Engineer: The target is a GntR-family transcriptional regulator from Lactobacillaceae, possibly a single domain of it, and the binder is a 75-residue minibinder.

Target sequence: MQVNDQSGLPYYEQLILHVKQQIVQGILQPGDRLPSVRDMARQEQLNPNTVSKAYKQLEAQQVITTVHGKGTYVRETAVVAGDSAQVVATKKQLFTLLTELRYLGVPLDEVVKWIKEAYQGVEQ

Starting binder: SSNLSPAQIRRLKRQLLQAAWQLENLVARLRRKAAAGPGVTEAERRRDRATIAEAQRALRQIQRDLAELDELERQ

Where do they meet?

Analyst: The site combines helical target residues, including Gln43 and Glu44, with a loop running from Ile27 to Pro35. The binder lays its first helix across both. All structures and outcomes here are computed predictions, not measurements. Mutations are always in the binder, and I label target residues as such.

Engineer: What comes of arginine in place of Lys13, alanine in place of Gln18, methionine in place of Arg29 and phenylalanine in place of Arg32?

Analyst: Predicted affinity falls sharply, and no reliable binding mode emerges. Arg29 hydrogen-bonds to target Gln29 and forms a salt bridge with target Asp32. Neutral methionine cannot replace that charge pairing, a plausible cause, since the other three positions make little or no contact.

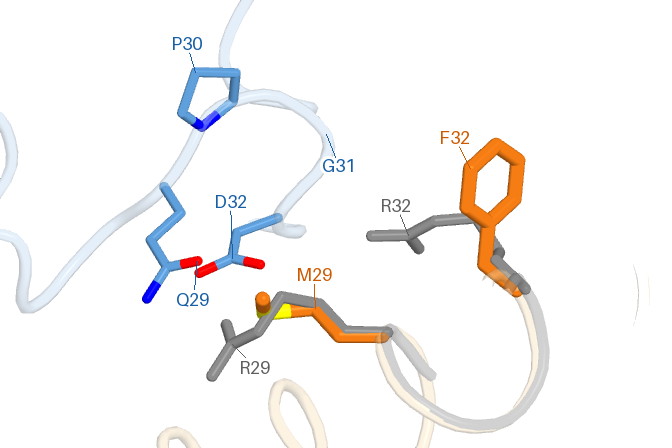
Methionine and phenylalanine in place of Arg29 and Arg32, overlaid on the earlier pose near target Gln29 and Asp32, with old side chains gray, new ones orange and target residues blue. Throughout, dashed lines are the polar contacts of just the one model drawn; the text counts only contacts that most of the models share.

Engineer: And lysine in place of Arg10, alanine in place of Leu17, histidine in place of Arg32 and asparagine in place of Asp70?

Analyst: This design ranks far lower, with its placement uncertain. Leu17 rests against target Gln43, and Arg10 against target Gln45. Alanine may be too short to maintain that packing, though its effect isn't isolated.

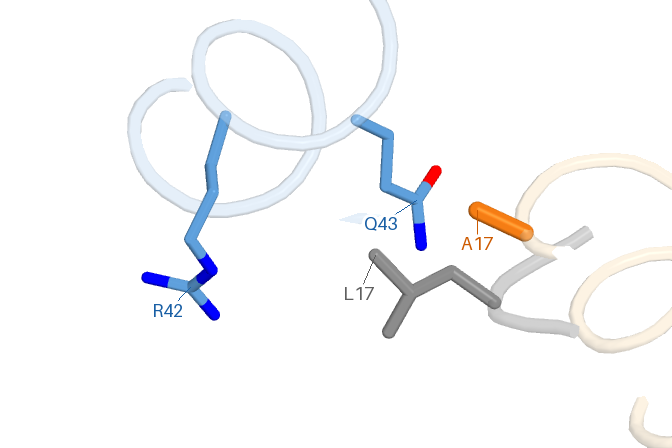
Alanine in place of Leu17, near target Arg42 and Gln43.

Engineer: What about glutamine in place of Leu17, valine in place of Gln22 and tyrosine in place of Asn25?

Analyst: It is predicted to bind much more weakly, without a settled position. Asn25 hydrogen-bonds to the backbone of target Arg33, at a spacing that bulky tyrosine probably cannot match. Valine may also lose binder Gln22's contact with target Ile27.

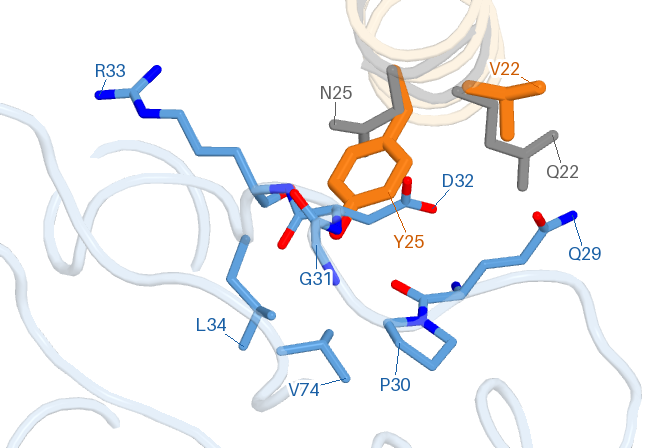
Tyrosine and valine in place of Asn25 and Gln22, overlaid near target Asp32 and Arg33.

Engineer: Suppose we have glutamate in place of each of Arg10, Lys13 and Asp70, and threonine in place of Asn25?

Analyst: Predicted affinity is far lower, and the new contacts can't be established. Threonine is polar but lacks the amide Asn25 offers the target loop. The added negative charge might also be unwelcome near target Glu44.

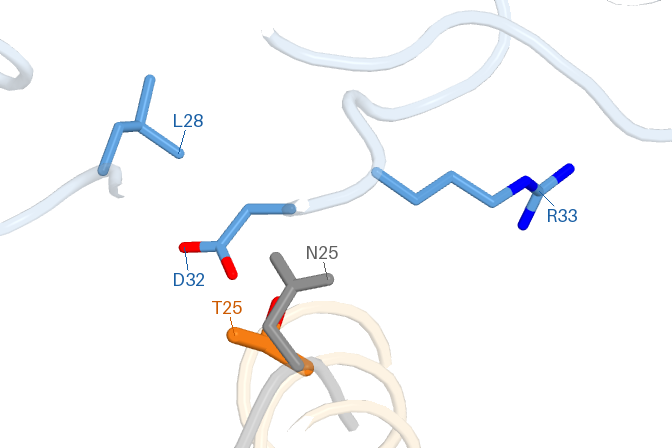
Threonine in place of Asn25, near target Leu28, Asp32 and Arg33.

Engineer: How about leucine in place of Gln18, methionine in place of Gln22, lysine in place of Asn25 and asparagine in place of Arg29?

Analyst: These are expected to reduce affinity greatly, leaving no dependable complex. Asn25 and Arg29 both meet target Asp32, so changing them together may release the loop. Lysine's positive charge apparently doesn't compensate.

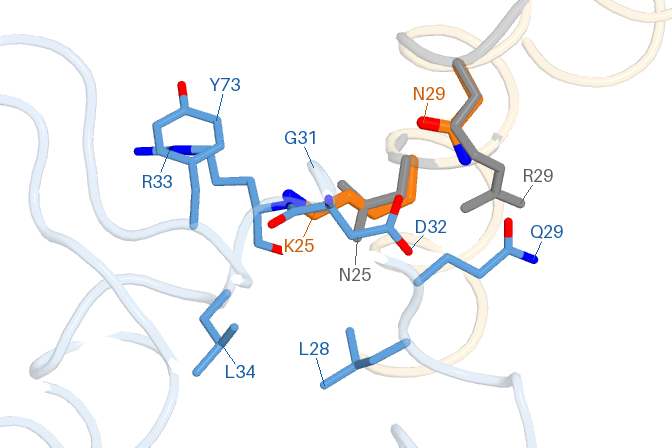
Lysine and asparagine in place of Asn25 and Arg29, overlaid near target Gln29, Asp32 and Arg33.

Engineer: And alanine in place of both Arg10 and Leu17, arginine in place of Gln22 and tyrosine in place of Asn25?

Analyst: The design ranks much lower and has no clear docking position. The alanines shorten side chains that lean on target Gln45 and Gln43, while tyrosine removes the amide bonded to the loop. Both ends of the interface may suffer.

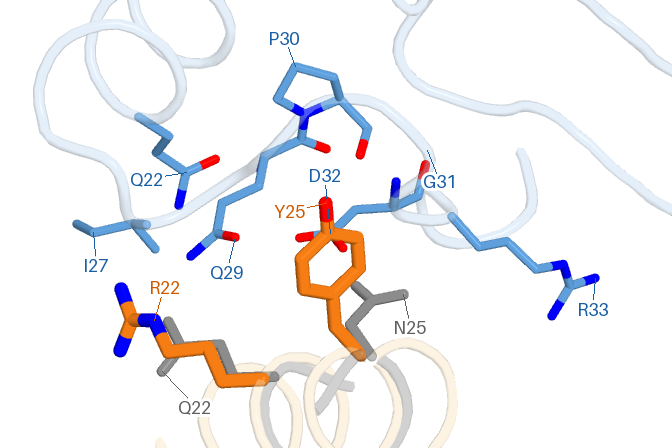
Tyrosine and arginine in place of Asn25 and Gln22, overlaid near target Ile27, Asp32 and Arg33.

Engineer: What follows from methionine in place of Arg10, glutamate in place of Leu17, phenylalanine in place of Asn25 and asparagine in place of Asp70?

Analyst: Predicted affinity falls steeply, and the arrangement is unresolved. Phenylalanine's ring cannot make Asn25's hydrogen bond to the target backbone, though the other mutations may share the blame.

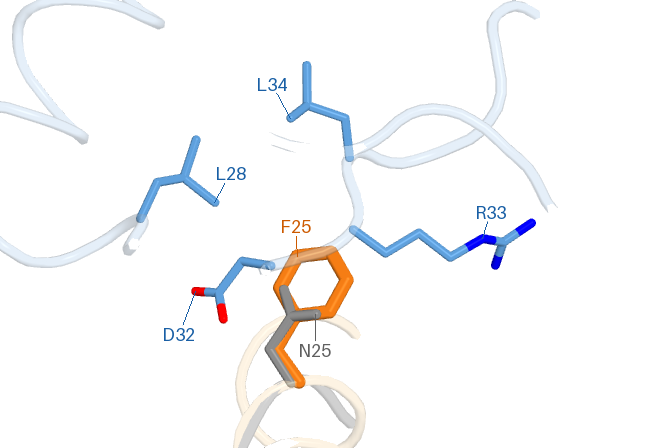
Phenylalanine in place of Asn25, overlaid near target Asp32 and Arg33.

Engineer: Consider threonine in place of Arg10, lysine in place of Leu17, asparagine in place of Gln18 and glycine in place of Arg29.

Analyst: That ranks far lower, with no trustworthy geometry, so the start remains the working design. Glycine gives up the salt bridge to target Asp32 and may also loosen the helix.

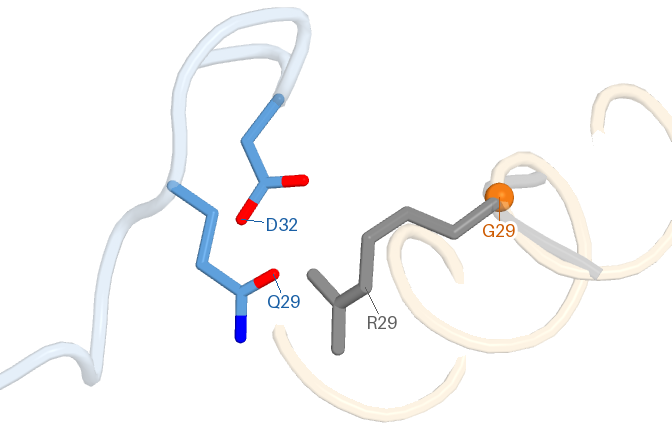
Glycine in place of Arg29, overlaid near target Gln29 and Asp32.

Engineer: What about glutamate in place of both Arg11 and Gln18, tyrosine in place of Leu17 and arginine in place of Ala28?

Analyst: Predicted affinity rises, and all four enter the working design. Where Gln18 only grazes the target, Glu18 hydrogen-bonds to target His18 and Gln22, as suits a good acceptor like carboxylate. Tyr17 keeps the contact with target Gln43 and reaches target Arg42. Arg28 gains packing against target Arg33 despite their like charges, while position 11 stays unengaged. The new hydrogen bonds are a plausible cause, but no mutation is isolated.

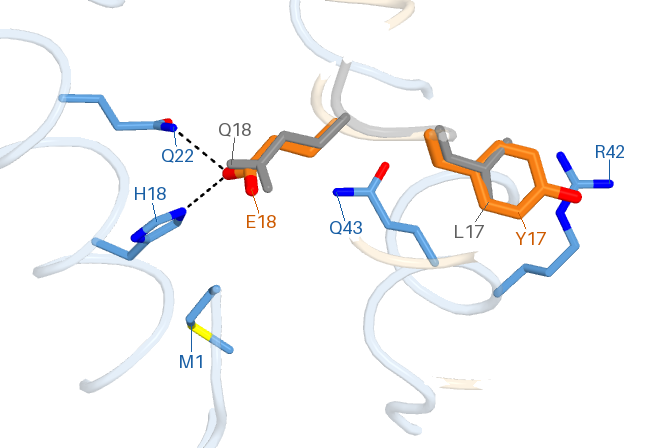
Glutamate and tyrosine in place of Gln18 and Leu17, near target His18, Gln22, Arg42 and Gln43.

Engineer: From there, what of glutamine in place of Arg10, glutamate in place of Asn25 and isoleucine in place of Arg29?

Analyst: The binder is predicted to bind far more weakly and can't be placed reliably. Isoleucine removes the positive partner of target Asp32, and glutamate would put a negative charge beside that aspartate, probably repelling it.

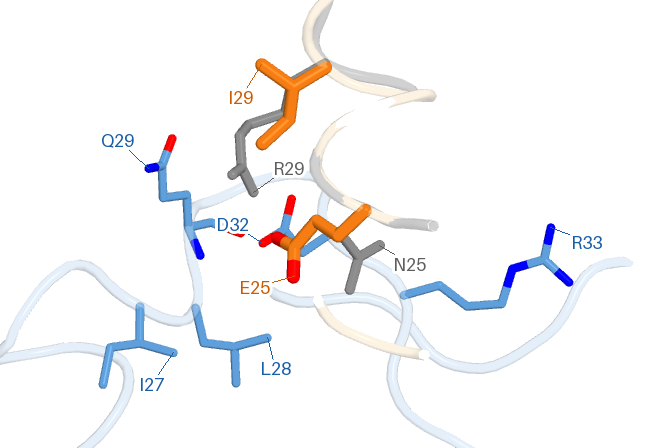
Isoleucine and glutamate in place of Arg29 and Asn25, overlaid near target Gln29, Asp32 and Arg33.

Engineer: And arginine in place of Tyr17, alanine in place of Arg28 and glutamine in place of Arg31?

Analyst: This design ranks lower. Arg17 still meets target Gln43 but brings a like charge near target Arg42, and Ala28 loses touch with target Arg33. Position 31 has no lasting contact either way. Elsewhere, Glu11 gains packing with target Gln2, but Arg10 and Arg29 lose their hydrogen bonds. Repulsion and lost contacts may both contribute.

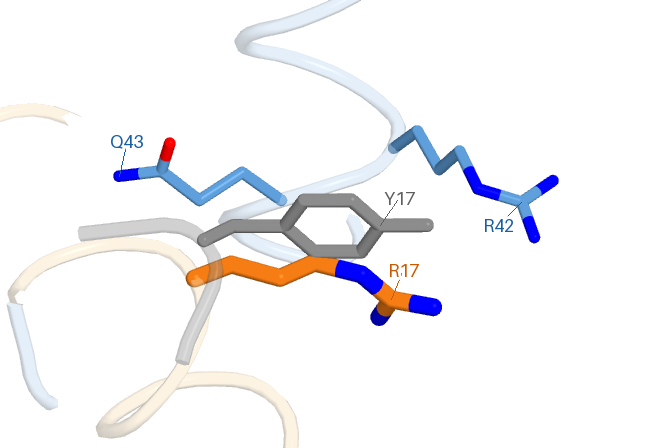
Arginine in place of Tyr17, near target Arg42 and Gln43.

Engineer: How do methionine in place of Arg10, leucine in place of Arg14 and proline in place of Arg29 fare?

Analyst: Predicted affinity is much lower, with no convincing fit. Arg14 hydrogen-bonds to the backbone of target Met1, and Arg10 to target Gln45, roles that hydrophobic side chains cannot fill. Proline removes the salt bridge and probably distorts the helix.

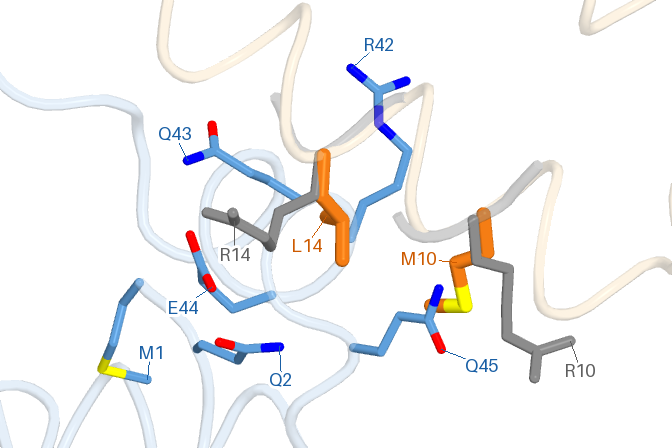
Leucine and methionine in place of Arg14 and Arg10, overlaid near target Met1, Glu44 and Gln45.

Engineer: What about histidine in place of Arg10, methionine in place of Glu18, glycine in place of Asn25 and tyrosine in place of Arg29?

Analyst: They are expected to reduce affinity severely, and the binding mode becomes uncertain. All four original residues make hydrogen bonds, so the damage may be widespread. Methionine, for instance, is a poor acceptor for target His18 and Gln22.

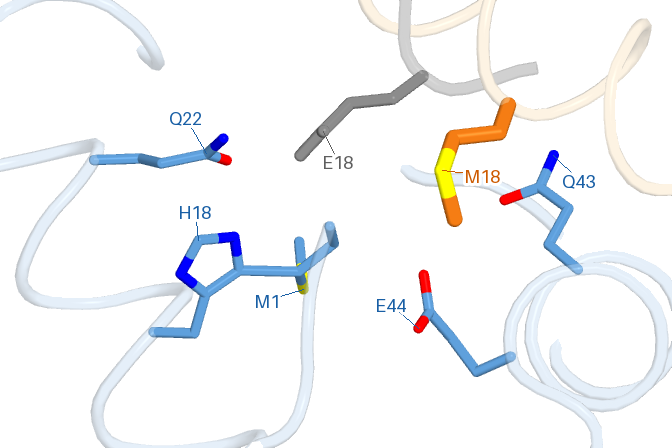
Methionine in place of Glu18, near target His18 and Gln22.

Engineer: And valine in place of Arg10, lysine in place of Arg14 and arginine in place of Glu18?

Analyst: Predicted affinity falls. Val10 touches target Gln45 without the hydrogen bond, and Lys14 bonds to the target backbone at Glu44 instead of Met1. Arg18 leaves target His18 and Gln22, bonding to target Met1 and forming a salt bridge with target Glu44. Trp21 also loses contact with target Gln22. The new salt bridge seems not to repay these losses.

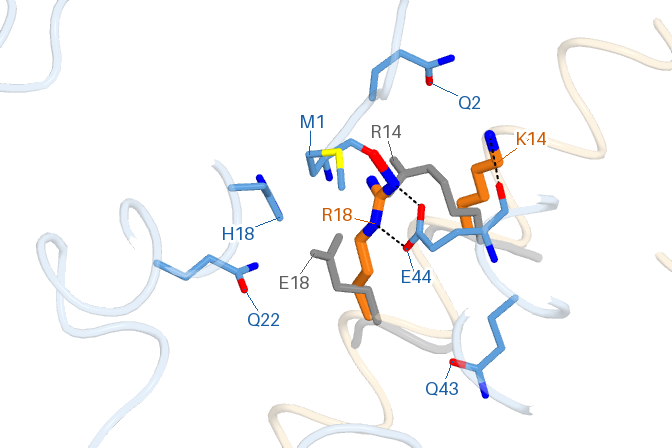
Lysine and arginine in place of Arg14 and Glu18, near target Met1, His18, Gln22 and Glu44.

Engineer: Suppose it's leucine in place of Arg14, aspartate in place of Tyr17 and serine in place of Arg29?

Analyst: That ranks far lower, with no credible placement. It removes the arginines that hold target Met1 and Asp32, and short aspartate is unlikely to cover target Arg42 and Gln43 as tyrosine does.

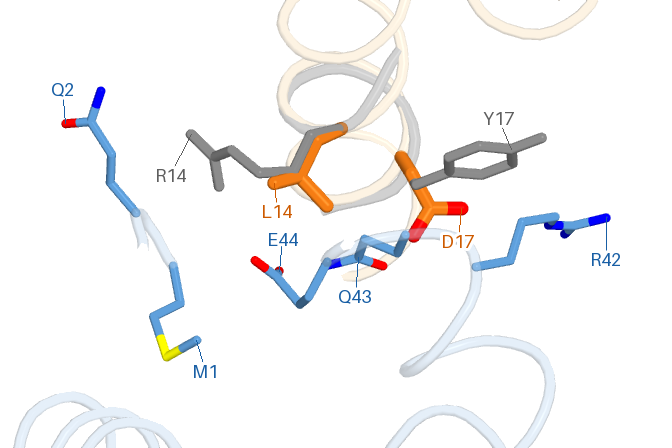
Leucine and aspartate in place of Arg14 and Tyr17, overlaid near target Met1, Arg42 and Gln43.

Engineer: What of alanine in place of Arg14, proline in place of Glu18, lysine in place of Arg28 and phenylalanine in place of Arg29?

Analyst: It is predicted to bind much more weakly, and its contacts are undetermined. The same two arginines go, along with Glu18's hydrogen bonds, and a mid-helix proline may bend the binding surface.

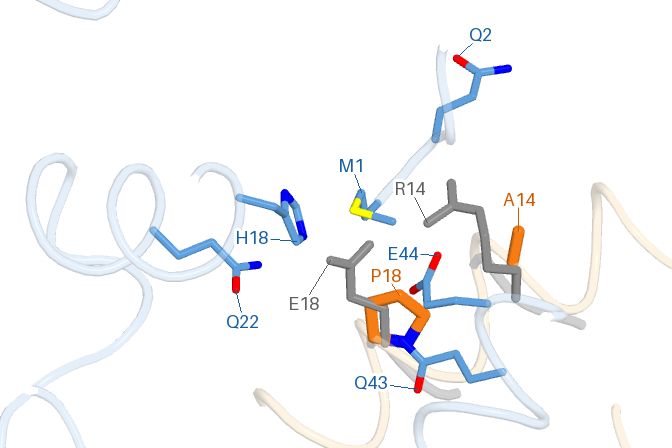
Alanine and proline in place of Arg14 and Glu18, overlaid near target Met1, His18 and Glu44.

Engineer: How about glutamine in place of Glu18, asparagine in place of Ala19 and glycine in place of Pro38?

Analyst: Predicted affinity is lower, so the working design stands. Gln18 only brushes target Met1, His18 and Gln22, without glutamate's hydrogen bonds. Positions 19 and 38 stay off the interface, although asparagine could make the helix less stable.

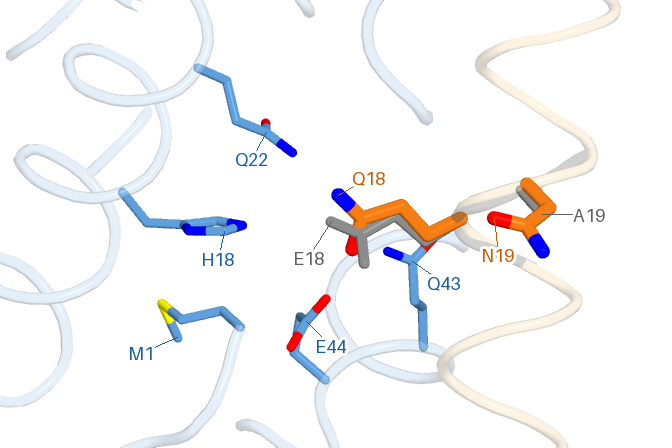
Glutamine and asparagine in place of Glu18 and Ala19, near target Met1, His18 and Gln22.

Engineer: And glutamine in place of Glu18, methionine in place of Trp21 and glycine in place of Pro38?

Analyst: This ranks higher and becomes the working design. Gln18 trades the hydrogen bonds for packing against target Ile27. Hydrophobic Met21 retains target Leu28 and Pro35 but loses target Gln22. Packing with target Glu44 and Arg42 also goes, as does the hydrogen bond to target Gln29, so the contacts don't explain the gain. Since the preceding design also has Gln18 and Gly38, the gap between the two lies in adding Met21, keeping Ala19, or both.

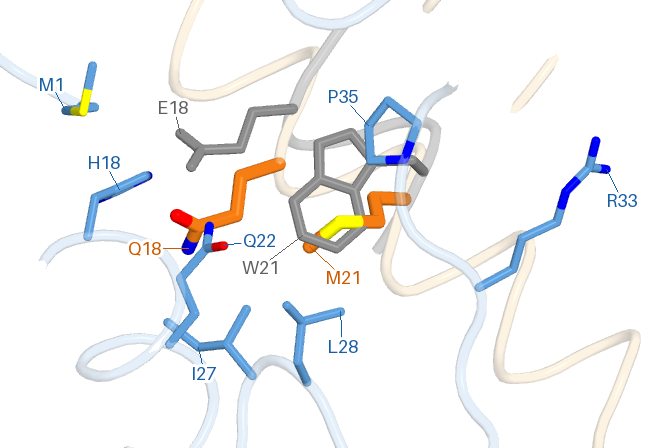
Methionine and glutamine in place of Trp21 and Glu18, near target Ile27, Leu28 and Pro35.

Engineer: What comes of leucine in place of Tyr17, glutamate in place of Gln18, tryptophan in place of Met21 and histidine in place of Gln22?

Analyst: The design is predicted to bind more tightly, and all four are kept. Trp21 spreads over target Gln22, Leu28, Leu34, Pro35 and Met40 and hydrogen-bonds to the backbone of target Arg33. His22 keeps the packing with target Ile27 and adds a hydrogen bond to target Gln22. Glu18 bonds to target His18 again, despite the like charge of target Glu44 nearby, and Leu17 maintains contact with target Gln43. Broader packing and added hydrogen bonds probably act together.

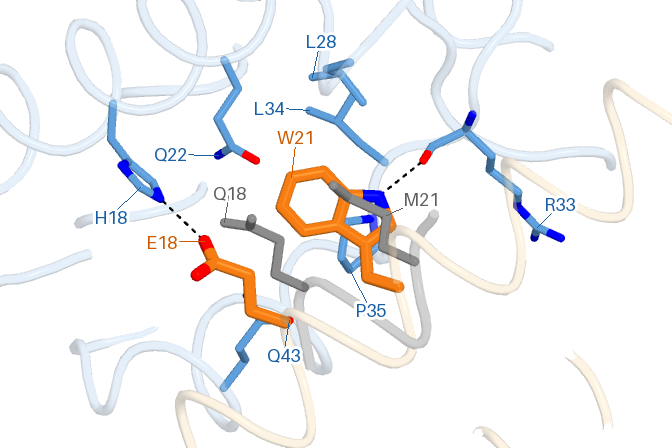
Tryptophan and glutamate in place of Met21 and Gln18, near target His18, Leu28, Arg33 and Pro35.

Engineer: Which design is best overall?

Analyst: That one, which ranks far higher than the start and has a confidently predicted interface. It differs from the start by Glu11, Glu18, His22, Arg28 and Gly38.

Final binder: SSNLSPAQIRELKRQLLEAAWHLENLVRRLRRKAAAGGGVTEAERRRDRATIAEAQRALRQIQRDLAELDELERQ

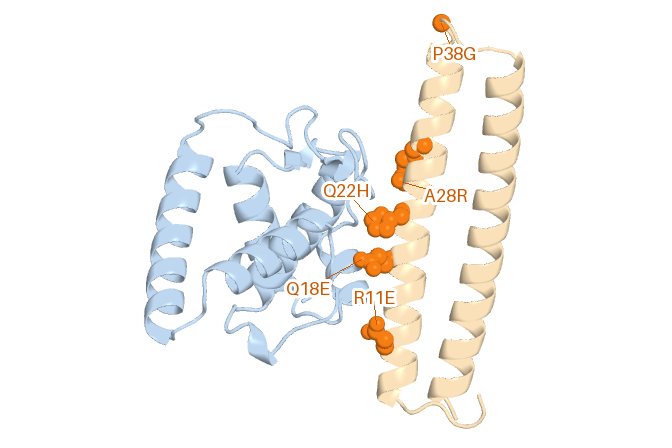
The final complex, with the target pale blue, the binder pale orange and side chains that differ from the start as orange spheres.

Engineer: So what does this target want from a binder?

Analyst: The predictions favor a helix with a hydrophobic center and polar anchors on either side. At one end, Asn25 supplies a compact amide for the backbone of target Arg33, and Arg29 a positive charge for target Asp32. Every design changing either ranks far lower, though always with other mutations present. At the other end, Arg10 and Arg14 reach target Gln45, Glu44 and Met1.

Between them, position 21 suits tryptophan or methionine against target Leu28 and Pro35, and position 17 suits leucine or tyrosine against target Gln43. The best design pairs Glu18 and His22 with target His18 and Gln22, although glutamine can serve at both binder positions. The predictions disfavor combinations that replace the anchors, put small or charged residues at position 17, or bring proline or glycine into the binding helix.